Researcher: The target is DNA damage-inducible protein I, with this sequence: MFVELIYDKRNFAGLPGARETILNELTKRMQRIFPEAEVRVKPMMTLPAINTDASKHEKELISRTVQEMFEEADMWLTEE

The starting antibody Fv is: VH: EVTLKESGPALVKPTQTLTLTCTFSGFKSALRIMTVGWIRQPPGKALEWLANIHGNGDKVYNPSLKNRLTISKDTSKNQVVLTMTNMDPVDTATYYCARVFLGRFNVWGQGTMVTVSS VL: DIQMTQSPSSLSASVGDRVTITCLASEDIDKYLAWYQQKPGKAPKLLIYAAELLQSGVPSRFSGSGSGTDYTLTISSLQPEDFATYYCQQMYNDHATFGGGTKVEIK

In silico complex, binder last:
Amino acid sequence: MFVELIYDKRNFAGLPGARETILNELTKRMQRIFPEAEVRVKPMMTLPAINTDASKHEKELISRTVQEMFEEADMWLTEE
Amino acid sequence: EVTLKESGPALVKPTQTLTLTCTFSGFKSALRIMTVGWIRQPPGKALEWLANIHGNGDKVYNPSLKNRLTISKDTSKNQVVLTMTNMDPVDTATYYCARVFLGRFNVWGQGTMVTVSS
Amino acid sequence: DIQMTQSPSSLSASVGDRVTITCLASEDIDKYLAWYQQKPGKAPKLLIYAAELLQSGVPSRFSGSGSGTDYTLTISSLQPEDFATYYCQQMYNDHATFGGGTKVEIK
């Protein structure tokens, strides 16, 4: 299984190291539900998307996990 | 958990400028990392998207209304502000703010009713 | 701009019925489609996103399907709480467009 988050660069301007920080947190959260998942992140100037080979029910869980991750961003995303 | 609440005048006279504020509750600096949109709904009619603002401040407007709309944000106050110029009775509607996530409006405010009449 | 044509504009149905609502996009939106439920006096509630994925907390009797320009919301067995107005929405091109809505009423 692979999970690739395309995230919108417009929402992370001025946050150096955002790609690595997002990748580390997404990897941590994905491995709790899918221990063997290969996790990738891709910054783009486009609407965010989730690319994966997961089943429909697995995609729903992945998307919920990504939503929760960004709702909890004050716990893992810091400005420095 | 992020929540949103709209505020602004309930009554506006024709030709006046409407100013609406969307206030976020949740965590500080949320507006730096999220996209916020405004949507309106005239009584008994369909939803109409007005504008989005992204975390970096980039703005996107409904093309049919863009000459009348300005969207802005104040990250320090956790607020997004919409202004709409030259109000007309046809602009009477409930106005919603909402968080945009992965191409959808996943969290909505309760809405605020704005009546435009003399 | 991308236009969304939703049909029917209204329908009458009984509890237990299968209900189908369609949205046609004026161009290919690549499953960038969401469905919302709205009850009178309330904000819309997200049901389905990415054309087919169920939002957390939404009953499994709701399902979405489609690709390209043609999309469908299905309620497999209508419940009393499902009498509401339903909207589709696209955001493929950074602009959002809603369908005209479908009012589902008690027969």

Modeller: All structures and binding outcomes here are computed predictions, not laboratory measurements.

Researcher: Numbering sequentially along each chain, round 1 is heavy-chain F101I/light-chain Y49F. How does it fare?

Modeller: It scores level with the starting design, which remains the incumbent. In CDR-H3, F101 rests against target V66, Q67 and F70, while the smaller isoleucine meets F70 and E71. At framework position 49, removing the hydroxyl costs a hydrogen bond to target S63, and the ring lies against Q67 instead. Heavy-chain L102 shifts toward target V66 and Q67, which may compensate.

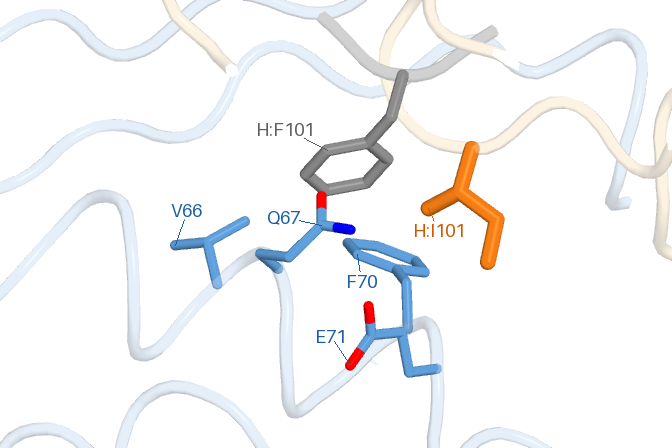
Heavy-chain F101I, with the old side chain gray, the new one orange, and target V66, Q67, F70 and E71 blue. These views use one predicted model apiece and draw its polar contacts as dashes; the description keeps to bonds found in a majority of the models.

Researcher: What does light-chain Y49R do?

Modeller: It brings a large predicted loss. Tyrosine both touches and hydrogen-bonds to target S63, whereas the arginine variant has no reliable placement. Plausibly, a flexible positive side chain is a poor replacement for a ring near target R64.

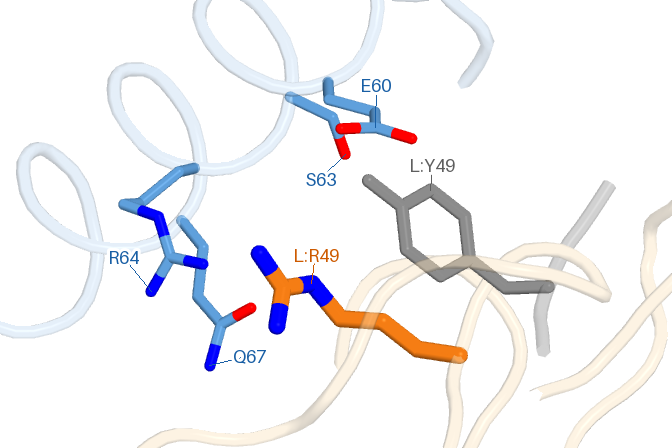
Light-chain Y49R with target E60, S63, R64 and Q67.

Researcher: And light-chain Y49F/L54F?

Modeller: Predicted affinity is essentially unchanged, so the incumbent stays. F49 still lies against target S63 without the hydrogen bond, suggesting that the ring matters more than its hydroxyl. In CDR-L2, F54 keeps leucine's backbone hydrogen bond to target E60 and adds packing there, while light-chain E52 loses its backbone bond to target K56.

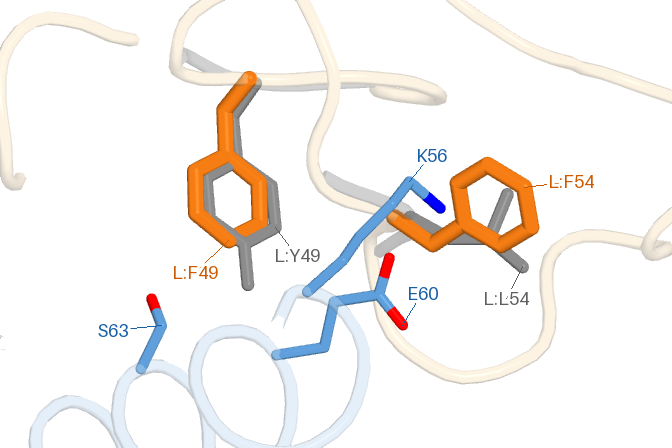
Light-chain Y49F/L54F with target K56, E60 and S63.

Researcher: Round 4 is heavy-chain I33Q, in CDR-H1.

Modeller: The predicted effect is neutral, and the substitution is not kept. Isoleucine nestles against target F12 and L77, while glutamine reaches L15 instead. This hydrophobic patch seems to tolerate a polar side chain that still offers some packing.

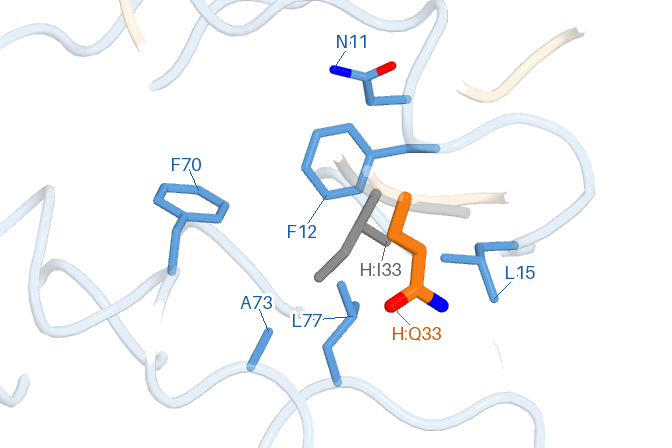
Heavy-chain I33Q with target residues including F12, L15 and L77.

Researcher: How about light-chain Y49R/L54V?

Modeller: That pair scores far below the incumbent. The modelled complex is too uncertain to say what becomes of the hydrogen bonds to target S63 and E60. Y49R does similar damage alone, so it is the likely cause, and valine's contribution is unknown.

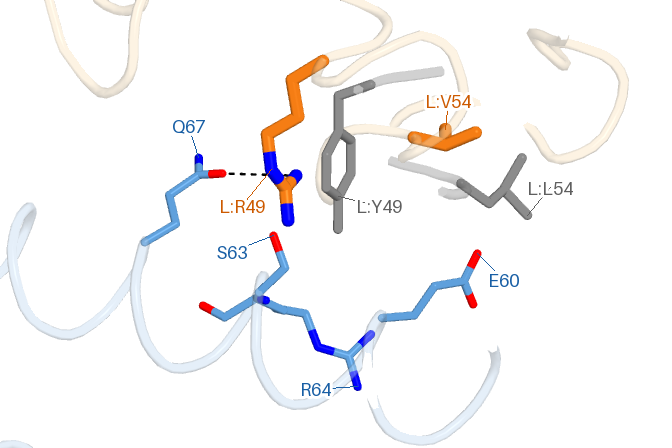
Light-chain Y49R/L54V with target E60, S63, R64 and Q67.

Researcher: What happens with light-chain L53R, in CDR-L2?

Modeller: Predicted affinity decreases sharply. Leucine lies against target K59 and E60, charged residues whose carbon stems can support hydrophobic packing. Arginine yields no dependable structure, so repulsion from target K56 and K59 is only an inference.

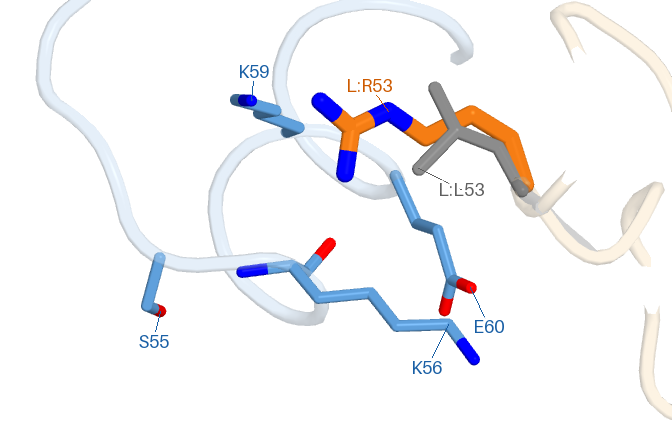
Light-chain L53R laid onto the earlier design's pose, with target S55, K56, K59 and E60.

Researcher: Round 7 combines heavy-chain F27H/light-chain D94E.

Modeller: It roughly ties in silico, leaving the incumbent in place. In CDR-H1, histidine's ring meets target D74 as phenylalanine's does. In CDR-L3, the longer glutamate preserves aspartate's salt bridge to target R10 and also reaches L47. Both replacements appear to do the original job.

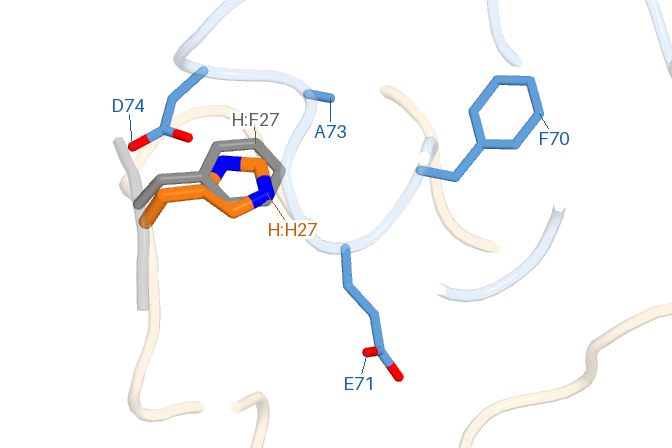
Heavy-chain F27H with target F70, E71, A73 and D74.

Researcher: And light-chain L53Q?

Modeller: It underperforms in silico. Glutamine only grazes target K59, E60 and S63, and its light-chain neighbours E52 and L54 lose their backbone hydrogen bonds to target K56 and E60. Since a neutral polar residue also falls short here, charge is probably not the whole explanation. Leucine's hydrophobic packing may hold the loop against the helix.

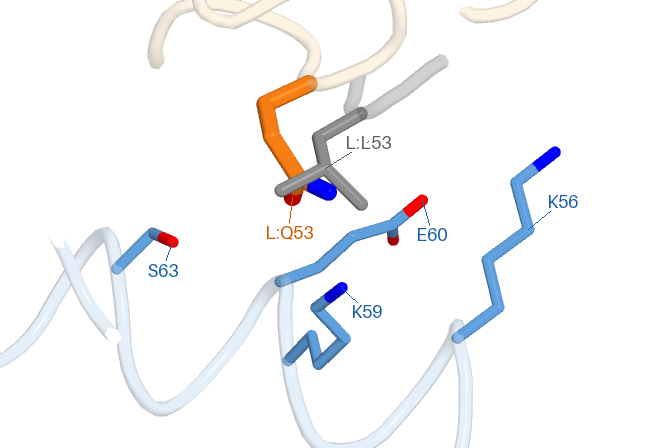
Light-chain L53Q with target K56, K59, E60 and S63.

Researcher: Round 9 moves to CDR-H2 with heavy-chain G55L.

Modeller: The predicted effect is negative. Glycine's backbone hydrogen-bonds to target N11, and the leucine variant cannot be placed with confidence. Having no side chain may let the loop approach closely or adopt a shape that other residues resist.

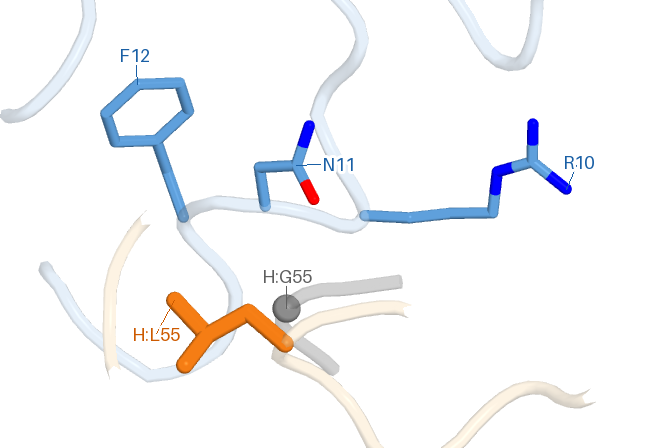
Heavy-chain G55L with target R10, N11 and F12.

Researcher: What about heavy-chain G55W?

Modeller: It also scores below the incumbent. No trustworthy arrangement emerges, so the fate of the bond to target N11 is unknown. A bulky indole would plausibly be hard to fit where glycine sits.

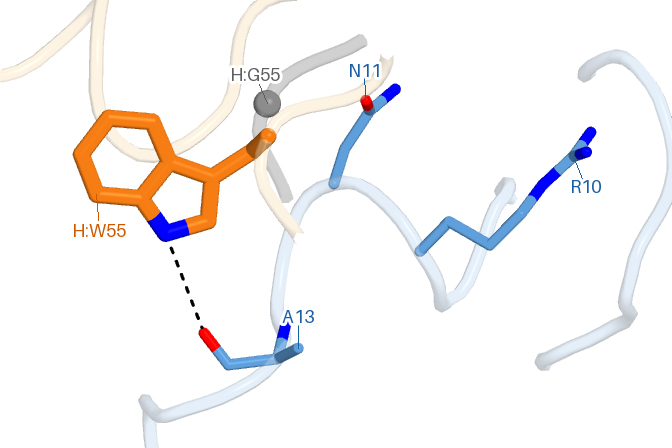
Heavy-chain G55W with target R10, N11 and A13.

Researcher: And heavy-chain G55N?

Modeller: Predicted affinity decreases. Asparagine keeps the backbone bond to target N11, adds a hydrogen bond to that residue's backbone and packs against it, while heavy-chain F27 loses contact with target D74. The local contacts do not explain the loss, a reminder that an extra hydrogen bond need not improve a design.

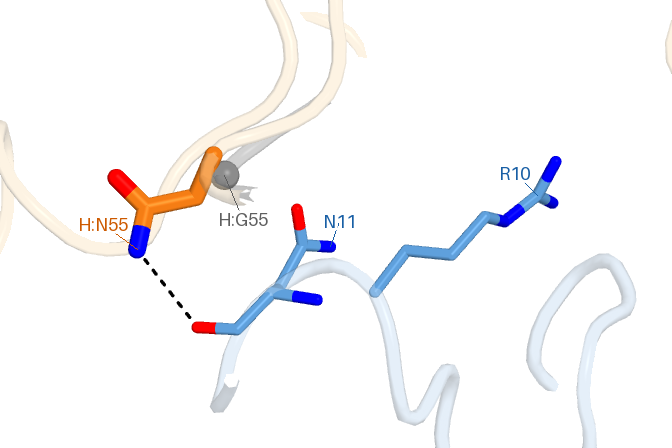
Heavy-chain G55N with target R10 and N11.

Researcher: How does heavy-chain G55E compare?

Modeller: It gives a predicted loss. Glutamate might seem suited to nearby target R10, but there is no reliable structure showing either that pairing or the original bond to N11. Aliphatic, aromatic, polar and acidic replacements all underperform, which points to a need for glycine's size or backbone freedom.

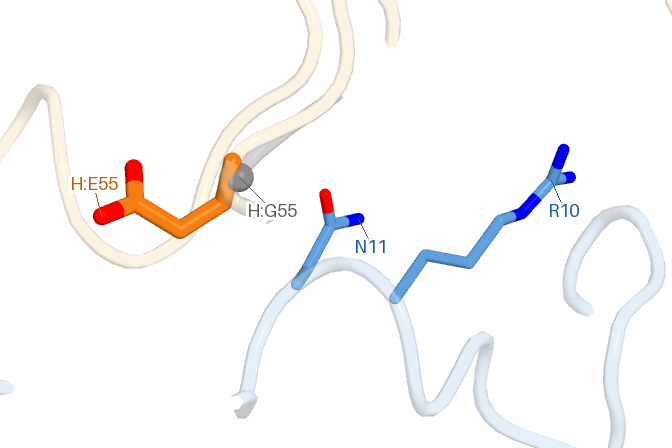
Heavy-chain G55E with target R10 and N11.

Researcher: Round 13 is light-chain Q55E, in CDR-L2.

Modeller: It outperforms the incumbent in silico and takes its place. Glutamine and glutamate both merely brush target Q67, so direct contacts do not explain the gain. Elsewhere, light-chain Y32 and Y92 replace light-chain M91 against target L47, with Y32 also hydrogen-bonding to its backbone. The added negative charge might suit the target helix carrying K56, K59 and R64, but that is conjecture.

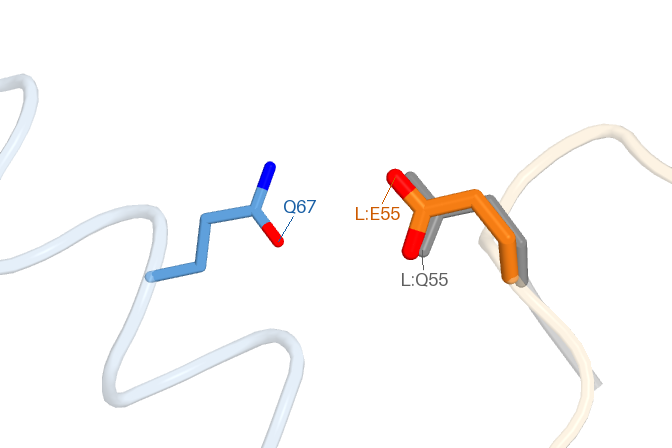
Light-chain Q55E with target Q67.

Researcher: On that background, what does heavy-chain I33H/L102M do?

Modeller: Predicted affinity increases, and both substitutions are carried forward. Where isoleucine touches target F12 and L77, histidine meets L15 and L77 and hydrogen-bonds to the backbone of N11, combining a flat packing surface with a polar nitrogen. In CDR-H3, flexible methionine keeps leucine's contacts with target P48 and I50 and adds A49.

Heavy-chain K28 also gains backbone bonds to target A73 and D74, although light-chain Y32 lets go of target L47 and heavy-chain R104 loses its bond to target S63. Neither substitution appears alone, so the credit cannot be divided.

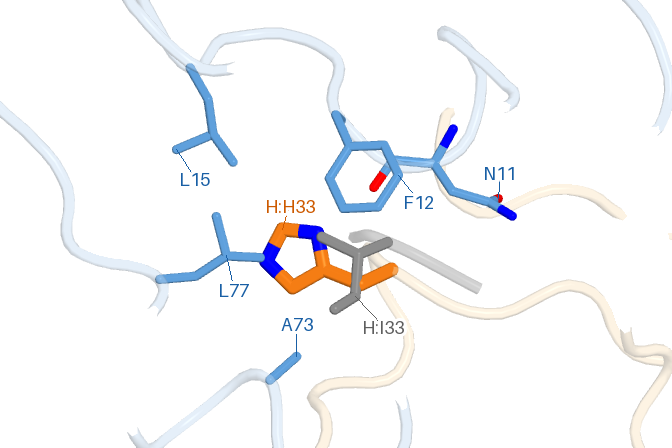
Heavy-chain I33H with target N11, F12, L15, A73 and L77.

Researcher: Next is heavy-chain H54Y, in CDR-H2.

Modeller: The predicted effect is positive, making this the new incumbent. Histidine hydrogen-bonds to target R10 and lies against it, while tyrosine keeps only the packing. Its larger aromatic face may better suit arginine's flat, charged end. Indirect changes could contribute too: heavy-chain M102 reaches target L5, and light-chain Y32 regains its hold on target L47.

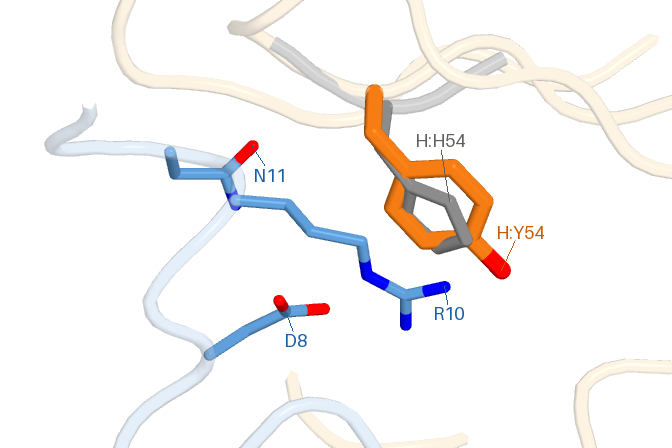
Heavy-chain H54Y with target D8, R10 and N11.

Researcher: What about heavy-chain R104Y, in CDR-H3?

Modeller: It scores below the incumbent and is dropped. Arginine now hydrogen-bonds to target Q67, whereas tyrosine finds no lasting partner on the target. Light-chain Y32 also loses its contacts with target P48. The rigid ring probably cannot reproduce arginine's flexible reach.

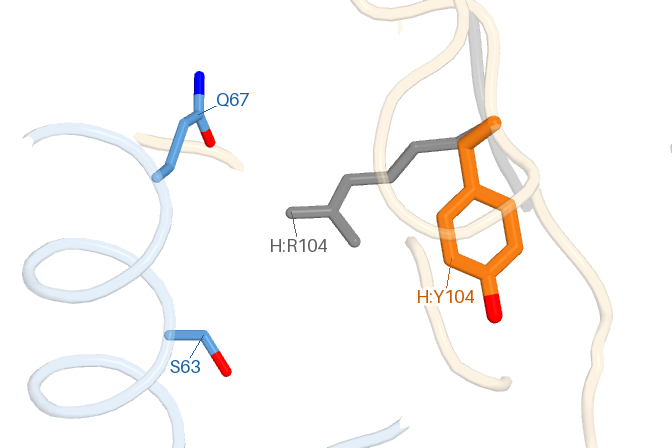
Heavy-chain R104Y with target S63 and Q67.

Researcher: Round 17 pairs heavy-chain F101I/light-chain S56Q.

Modeller: The predicted loss is large, so the incumbent stands. Isoleucine keeps target Q67 but gives up phenylalanine's hydrophobic contacts with V66 and F70. In CDR-L2, glutamine settles against target R64, which serine only skims. The lost packing is a plausible cause, but F101I is tolerated in round 1, with a different partner and background and with F70 still contacted. Neither substitution can take the blame alone.

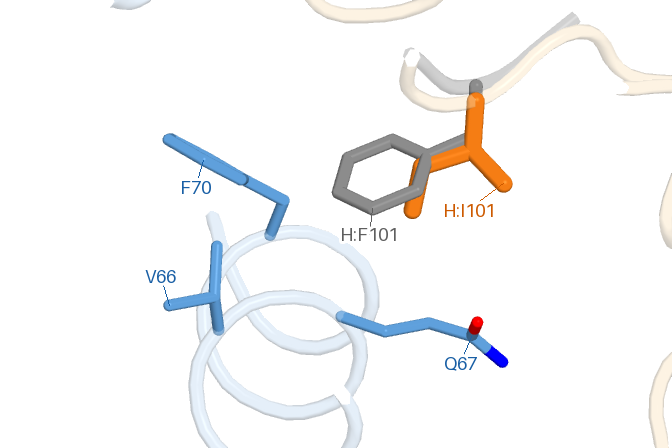
Heavy-chain F101I with target V66, Q67 and F70.

Researcher: Which design comes out best overall?

Modeller: The one carrying heavy-chain I33H/H54Y/L102M and light-chain Q55E. It scores far above the start, and its interface is predicted with confidence. Its sequence is: VH: EVTLKESGPALVKPTQTLTLTCTFSGFKSALRHMTVGWIRQPPGKALEWLANIYGNGDKVYNPSLKNRLTISKDTSKNQVVLTMTNMDPVDTATYYCARVFMGRFNVWGQGTMVTVSS VL: DIQMTQSPSSLSASVGDRVTITCLASEDIDKYLAWYQQKPGKAPKLLIYAAELLESGVPSRFSGSGSGTDYTLTISSLQPEDFATYYCQQMYNDHATFGGGTKVEIK

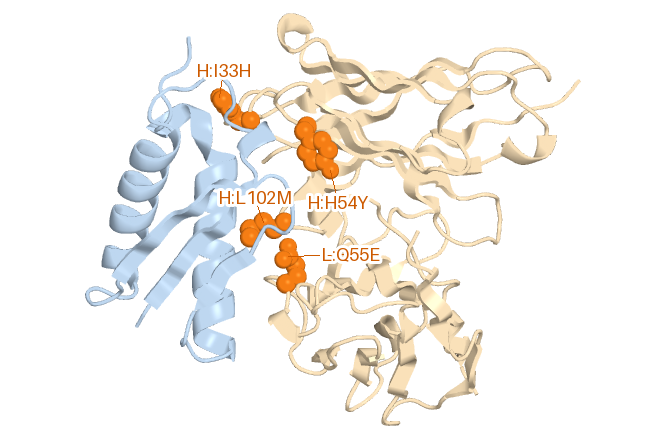
The whole final complex, with the target pale blue, the binder pale orange and side chains that differ from the start as orange spheres.

Researcher: What does this target want from a binder?

Modeller: Around target R10 and N11, the predictions favor tyrosine at heavy-chain 54, glycine at heavy-chain 55 and an acidic residue at light-chain 94 for the salt bridge. They favor heavy-chain H33 and M102 as a pair, the histidine joining target N11 to the F12, L15 and L77 patch, and the methionine covering target L5 and P48 to I50. Light-chain tyrosines Y32 and Y92 add packing at target L47.

Along the target helix from K56 to F70, they favor hydrophobic leucine at light-chain 53, an aromatic ring at light-chain 49, glutamate at light-chain 55 and hydrogen-bonding arginine at heavy-chain 104. Phenylalanine is the safer choice at heavy-chain 101, though the evidence is mixed.

The predictions argue against arginine at light-chain 49 or 53, glutamine at light-chain 53, tyrosine at heavy-chain 104, the heavy-chain F101I/light-chain S56Q combination, and adding a side chain at heavy-chain 55.